The target is a DUF4357 domain-containing protein from the Terrabacteria group, and the sequence used here may be just one domain of it. Its binding site combines strands with neighbouring helices and loops.

Target sequence: MIEAKCKRTDEGFVVLKNSMIEIIDSVAIPKSIKELRKEYINKNEIIDGRISKNYLFNSSSYAAAFVLGTNANGKTHWKTENGISLKDLEENEMK

Starting minibinder, 63 residues: SPAAEFSIRINPEEDYARVVGAMSEEDLNRLRDEFFAKYPDDERDTREGRHNLLYFILDKVEQ

Co-folded model of the target and the binder:
């Protein structure tokens, strides 16, 4: 089970403390994300698949890759409470 | 104000079955072939290999 939340901020996407992430790395995982997840595991910041801190990412796709353990399109994976994708929300905001 | 909070929620067993069930056999086989062409050393018969394939398919379908 993966259940994660992030906040969009002026500095990027913050994956929130207590999010449940996938702990198994896929072969498609970006190298920088794989190394970051390994670092956080070694520092005991991911316990039983839950992150113990908020983590800031420069892009929605890196935030999604961190959560899913694989290369991921963040604009389609991140959704509002009502199920609206970040892609659709951004398109609506550009009007 | 604009929405500032987003979520990812995936139950791999349920979401995989739903996504694959809505997909034609031809499209599914194409995605499997594409995955293993890109990652030929991935272990097809392990839990880790099936996990990798699952997220590859989910990412392609969600685009």
């Amino acid at each position: 089970m993966i259940e994660a939340k992030c906040k969009r901020t002026d500095e990027g996407f913050v994956v929130l403390k207590n999010s449940m992430i996938e702990i198994i790395d896929s072969v498609a995982i970006p190298k920088s994300i794989k190394e970051l997840r390994k670092e956080y595991i070694n520092k005991n910041e991911i316990i039983d698949g839950r992150i113990s801190k908020n983590y800031l990412f420069n892009s929605s796709s890196y935030a999604a890759a961190f959560v899913l353990g694989t290369n991921a399109n963040g604009k389609t994976h991140w959704k509002t409470e009502n199920g609206i994708s970040l892609k659709d929300l951004e398109e609506n905001e550009m009007k | 104000s604009p929405a500032a909070e987003f979520s990812i929620r995936i139950n791999p067993e349920e979401d995989y079955a739903r996504v694959v069930g809505a997909m034609s056999e031809e499209d599914l086989n194409r995605l499997r072939d594409e995955f293993f062409a890109k990652y030929p050393d991935d272990e097809r018969d392990t839990r880790e290999g099936r996990h990798n394939l699952l997220y590859f398919i989910l990412d392609k379908v969600e685009q």

All structures and binding outcomes here come from a predictive model, not from measurement. Each round edits the baseline, the best design so far, and is compared with it.

## Round 1: H51Y

H51Y is predicted to be neutral and is not kept. His51, in the binder's third helix, rests against target Glu22. Tyrosine only grazes that residue, so the larger ring appears to add nothing useful.

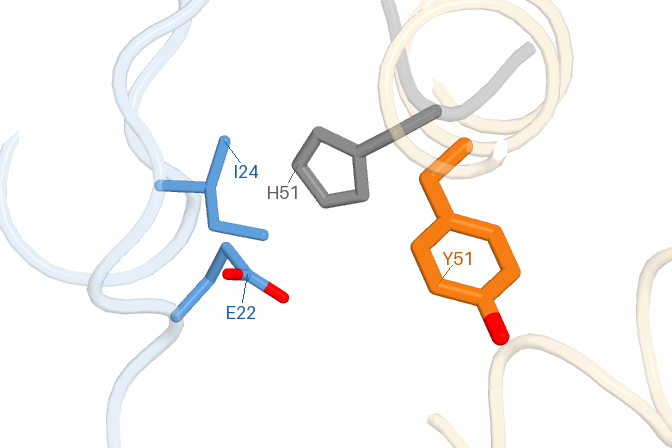
H51Y near target Glu22 and Ile24, with the old side chain gray, the new one orange and target residues blue. The close-ups each come from a single predicted structure, whose polar contacts are dashed; some don't hold up in repeat predictions, and the text doesn't count them.

## Round 2: F6L+N52S

F6L+N52S scores above the starting design and becomes the baseline. On the binder's strand, Leu6 keeps the backbone pairing with target Cys6 and the packing against Trp78 and Leu86, exchanging Arg8 and Leu89 for Phe13. In the third helix, Ser52 adds a hydrogen bond to the backbone of target Val27. The binder's first two residues also settle against target Arg8. Either edit could be responsible.

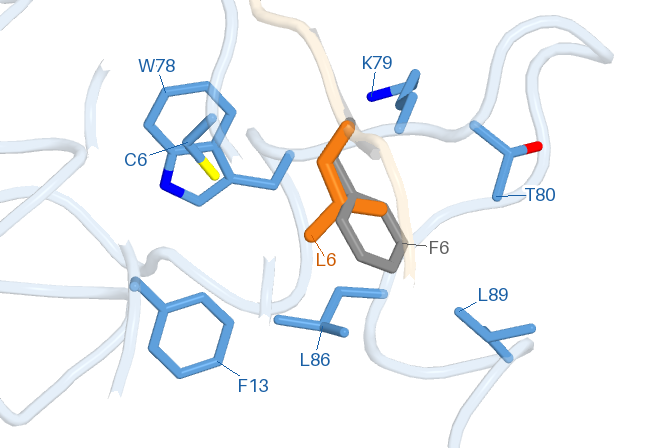
F6L among target Cys6, Phe13, Trp78, Leu86 and Leu89.

## Round 3: L6P+I8Q+D42V

L6P+I8Q+D42V is a predicted loss. The strand slips by two residues, so Gln8 takes over the pairing with target Cys6. Proline lacks the amide hydrogen used in strand pairing, and glutamine replaces a hydrophobic side chain, so either may drive the shift. Binder loop position 42 still contacts target Val27.

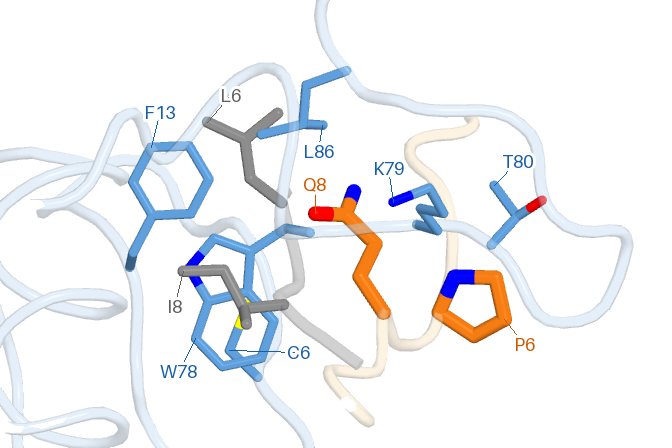
I8Q and L6P near target Cys6, Trp78 and Leu86, with the old binder laid onto the new pose.

## Round 4: A4R+E5R+S7N

With A4R+E5R+S7N, predicted affinity falls sharply. In the baseline, strand residues Ala4 and Ser7 form backbone hydrogen bonds with target Arg8 and Lys79. The variant cannot be placed reliably. Repulsion between the new arginines and target Lys7 and Arg8 is one possible reason.

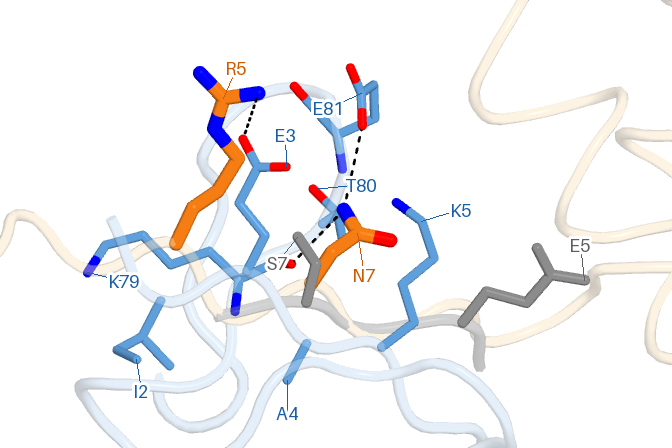
S7N and E5R, with target Glu3, Lys5, Lys79 and Glu81.

## Round 5: E5Y+S7N+E62D

E5Y+S7N+E62D scores below the baseline. Tyr5 gains packing against target Thr9, but Asn7 loses the backbone bond to target Lys79. Binder position 62 remains peripheral. Asparagine is a relatively poor strand former and may contribute, though it is never tested alone.

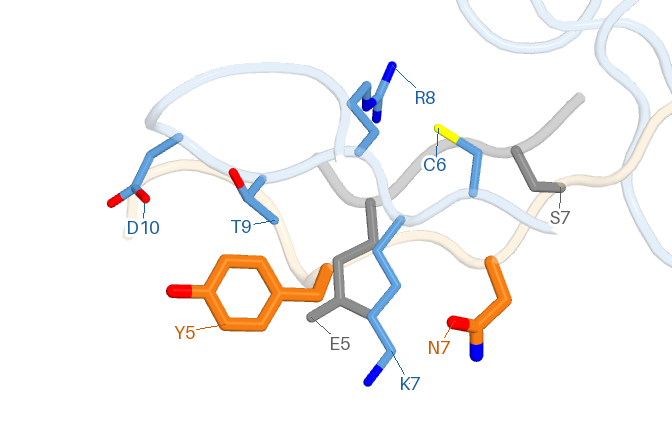
S7N and E5Y beside target Cys6 through Asp10, with the old binder overlaid on the new pose.

## Round 6: S1E

S1E is predicted to be deleterious. Ser1, at the binder's tip, lies against target Arg8. Glutamate might seem a natural partner for arginine, yet it finds no stable contact, and binder Pro2 lets go of target Arg8 and Glu93. Loosening of the tip probably explains the result.

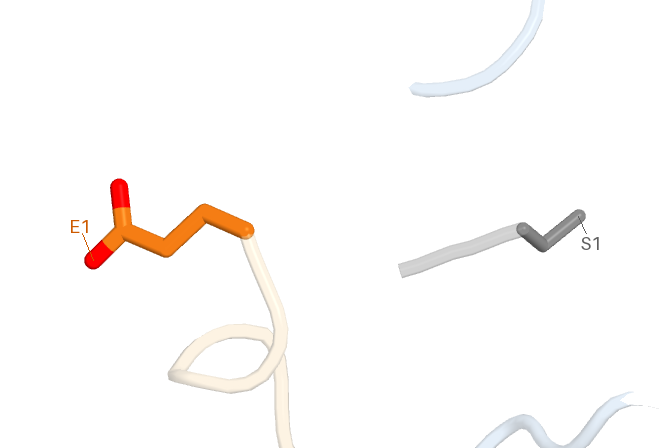
S1E, with the old binder laid onto the new pose and no target residue close enough to draw.

## Round 7: A4L+E5M+R47M

The A4L+E5M+R47M variant is less likely to bind, by the model. Leu4 reaches target Leu89, Met5 packs against target Lys5, Lys7 and Leu16, and helix position 47 stays on target Ile24. However, the binder's tip again detaches, which may outweigh the added packing.

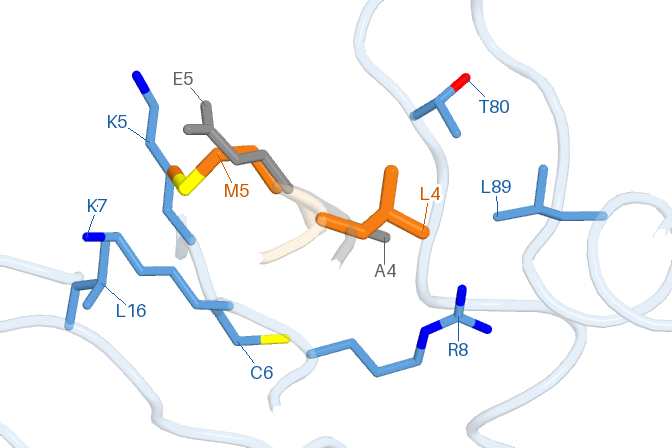
E5M and A4L near target Lys5, Lys7, Arg8, Leu16 and Leu89.

## Round 8: I10V+E48D

Predicted affinity falls with I10V+E48D. Each side chain loses a carbon. Val10 retains its backbone pairing with target Ile2 but no longer reaches Leu68. Asp48 still touches target Ile24, while binder Ser52 loses its bond to target Val27. The cost could lie in either region.

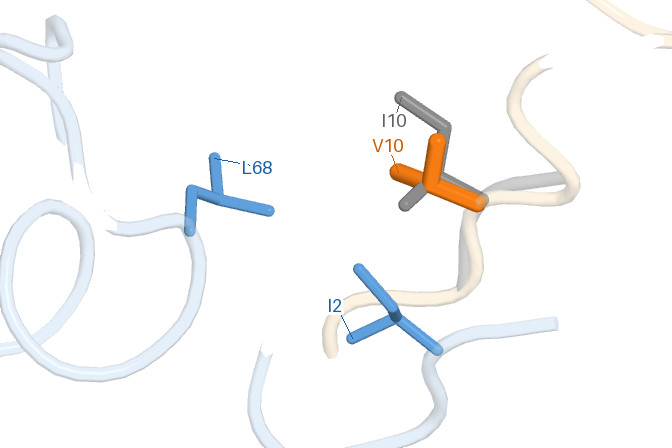
I10V beside target Ile2 and Leu68.

## Round 9: L6E

L6E brings a large predicted loss. Leu6 sits among target Cys6, Phe13, Trp78 and Leu86, and with glutamate the model finds no convincing complex. The likely cause is the cost of burying a charge in this hydrophobic pocket.

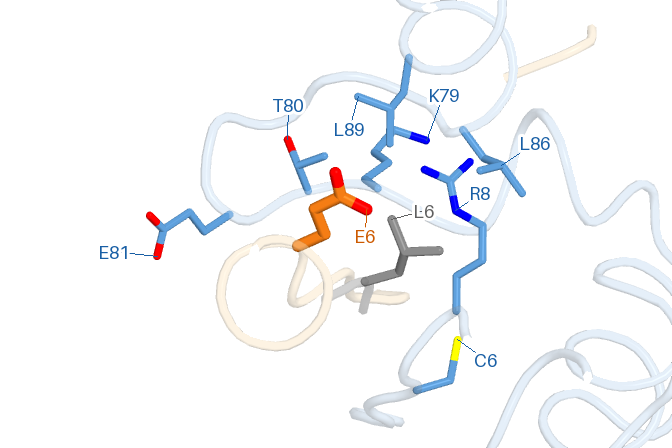
L6E laid onto the baseline pose, near target Cys6, Arg8, Leu86 and Leu89.

## Round 10: S52E

S52E scores below the baseline. Glu52 still lies against target Ser26 but loses serine's hydrogen bond to the Val27 backbone. A small hydroxyl seems to suit this close approach better than a long, charged side chain, even though binder Glu62 gains a salt bridge to target Lys79.

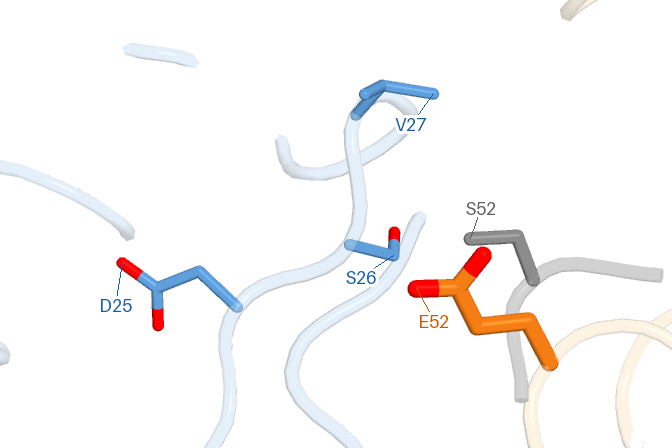
S52E beside target Asp25, Ser26 and Val27.

## Round 11: L6I+S7E

L6I+S7E is predicted to be deleterious. The strand slips again: Ile6 leaves the pocket and pairs with target Arg8, and Glu7 loses the backbone bond to target Lys79. Keeping position 6 hydrophobic does not guarantee the alignment, although either edit could cause the shift.

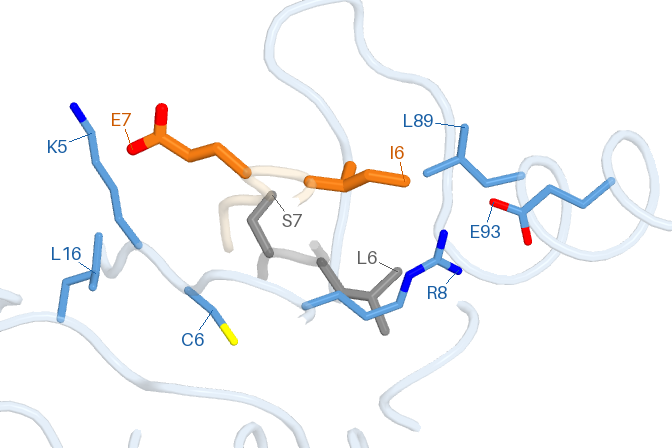
L6I and S7E near target Lys5, Cys6 and Arg8, with the old binder overlaid on the new pose.

## Round 12: N11R

N11R is a predicted gain and joins the round 2 edits in the baseline. In the loop after the binder's strand, both asparagine and arginine rest against target Met1. The contacts do not explain the improvement.

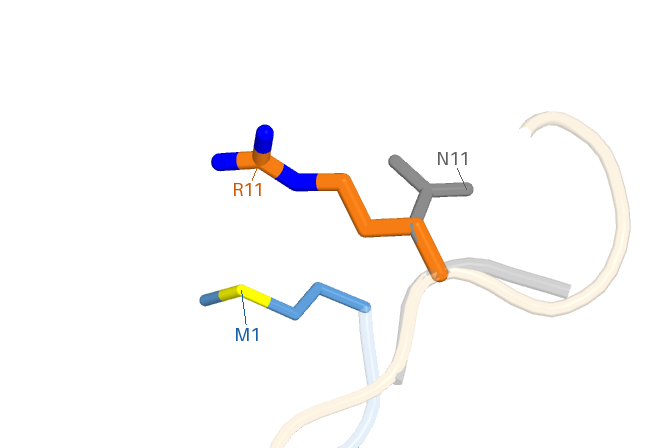
N11R beside target Met1.

## Round 13: E48Q

With E48Q, predicted affinity rises sharply, giving a new baseline. Glu48, in the third helix, only brushes target Ile24 and Asp25. Gln48 hydrogen-bonds to the backbone of target Asp25 and packs against Val27, while binder Tyr55 gains contact with target Glu22. An amide can donate a hydrogen bond where a carboxylate cannot, which plausibly helps here.

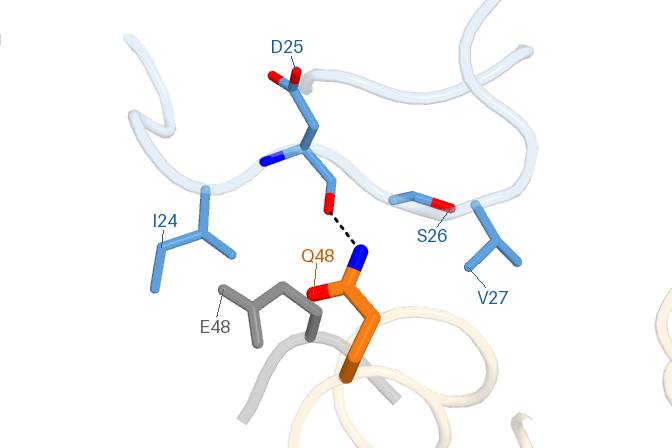
E48Q beside target Ile24, Asp25, Ser26 and Val27.

## Round 14: R9V+D42V+Q48E

The R9V+D42V+Q48E variant is more likely to bind, by the model, and is carried forward. Val9 gives up a salt bridge with target Glu3, though valine generally suits strands. Val42 packs against target Val27, where aspartate had no lasting contact. Glu48 loses glutamine's hydrogen bond but stays against target Val27. The valines may more than offset that reversal, but their effects cannot be separated.

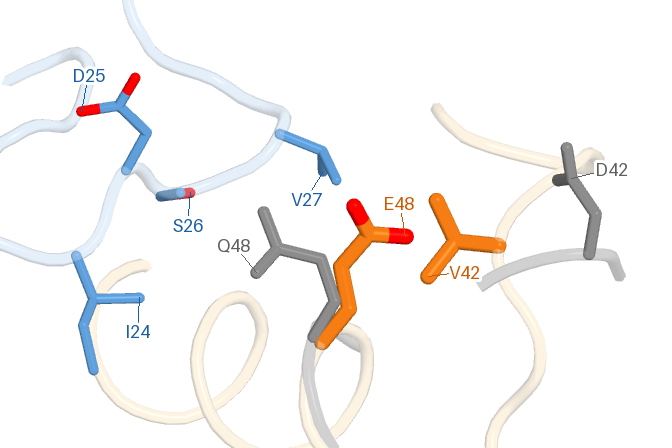
Q48E and D42V around target Ile24 through Val27.

## Round 15: Y55I

Y55I is a predicted loss. Tyr55, in the third helix, hydrogen-bonds to target Glu22 and packs against Leu68 and Thr70. Isoleucine keeps the latter two and adds target Ala72 and His77, but loses Glu22. Binder Phe35 and Tyr39 also leave target Val27, suggesting that tyrosine helps seat the binder.

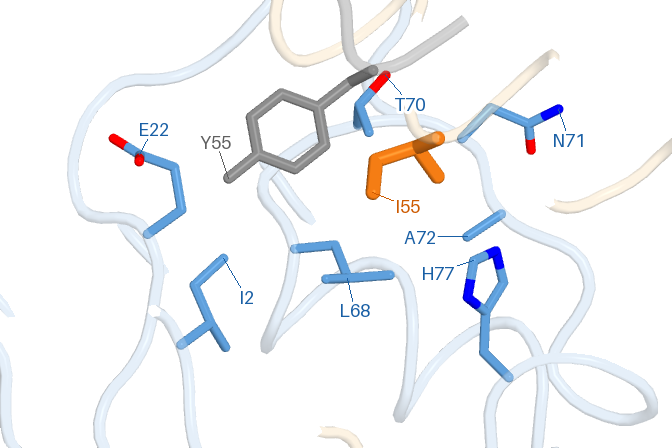
Y55I among target Glu22, Leu68, Thr70, Ala72 and His77.

## Round 16: L6P+E62D

L6P+E62D scores far below the baseline. The binder shifts, and Pro6 loses both the pocket and the pairing with target Cys6. The shorter Asp62 loses contact with target His77 and the salt bridge to Lys79. Disruption of the strand by proline would fit round 3, but neither round isolates it.

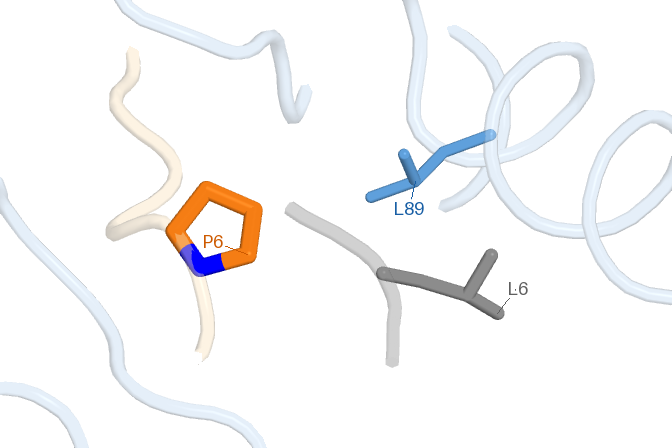
L6P near target Leu89, with the old binder laid onto the new pose.

## The best design and what the target favors

The best design is that of round 14, which scores far above the start. It carries F6L+R9V+N11R+D42V+N52S, with position 48 back at glutamate.

Final sequence: SPAAELSIVIRPEEDYARVVGAMSEEDLNRLRDEFFAKYPDVERDTREGRHSLLYFILDKVEQ

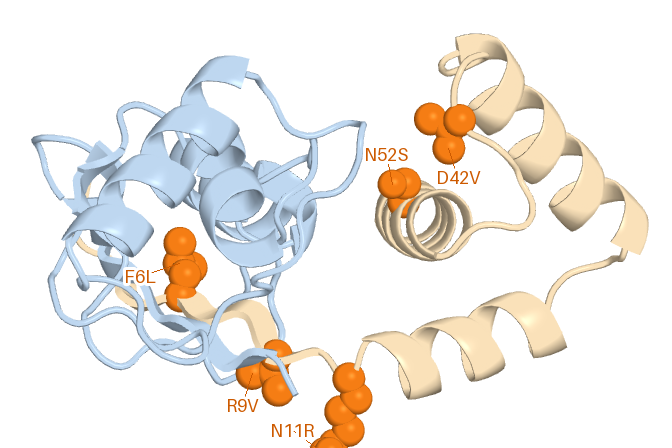
The final complex, with the target pale blue, the binder pale orange and side chains that differ from the start as orange spheres.

The predictions favor a binder strand whose positions 4, 6, 8 and 10 pair with target Arg8, Cys6, Ala4 and Ile2, while Ser7 bonds to the backbone of target Lys79. Hydrophobic side chains anchor it: leucine at 6 and isoleucine at 8 and 10. At its ends, the model prefers serine at 1 and arginine at 11.

Around target Val27, the best design places Phe35, Tyr39 and Val42, with a small hydrogen-bonding serine at 52. Glutamine at 48 is favored as a single edit but is untested alongside the two valines. Further along the helix, binder Tyr55 offers a ring and hydroxyl to target Glu22, and the acidic Asp59 and Glu62 engage target His77 and Lys79.

The predictions disfavor glutamate at binder positions 1, 6 and 52, isoleucine at 55, and combinations that put proline in the strand, shift its alignment or detach the tip from target Arg8.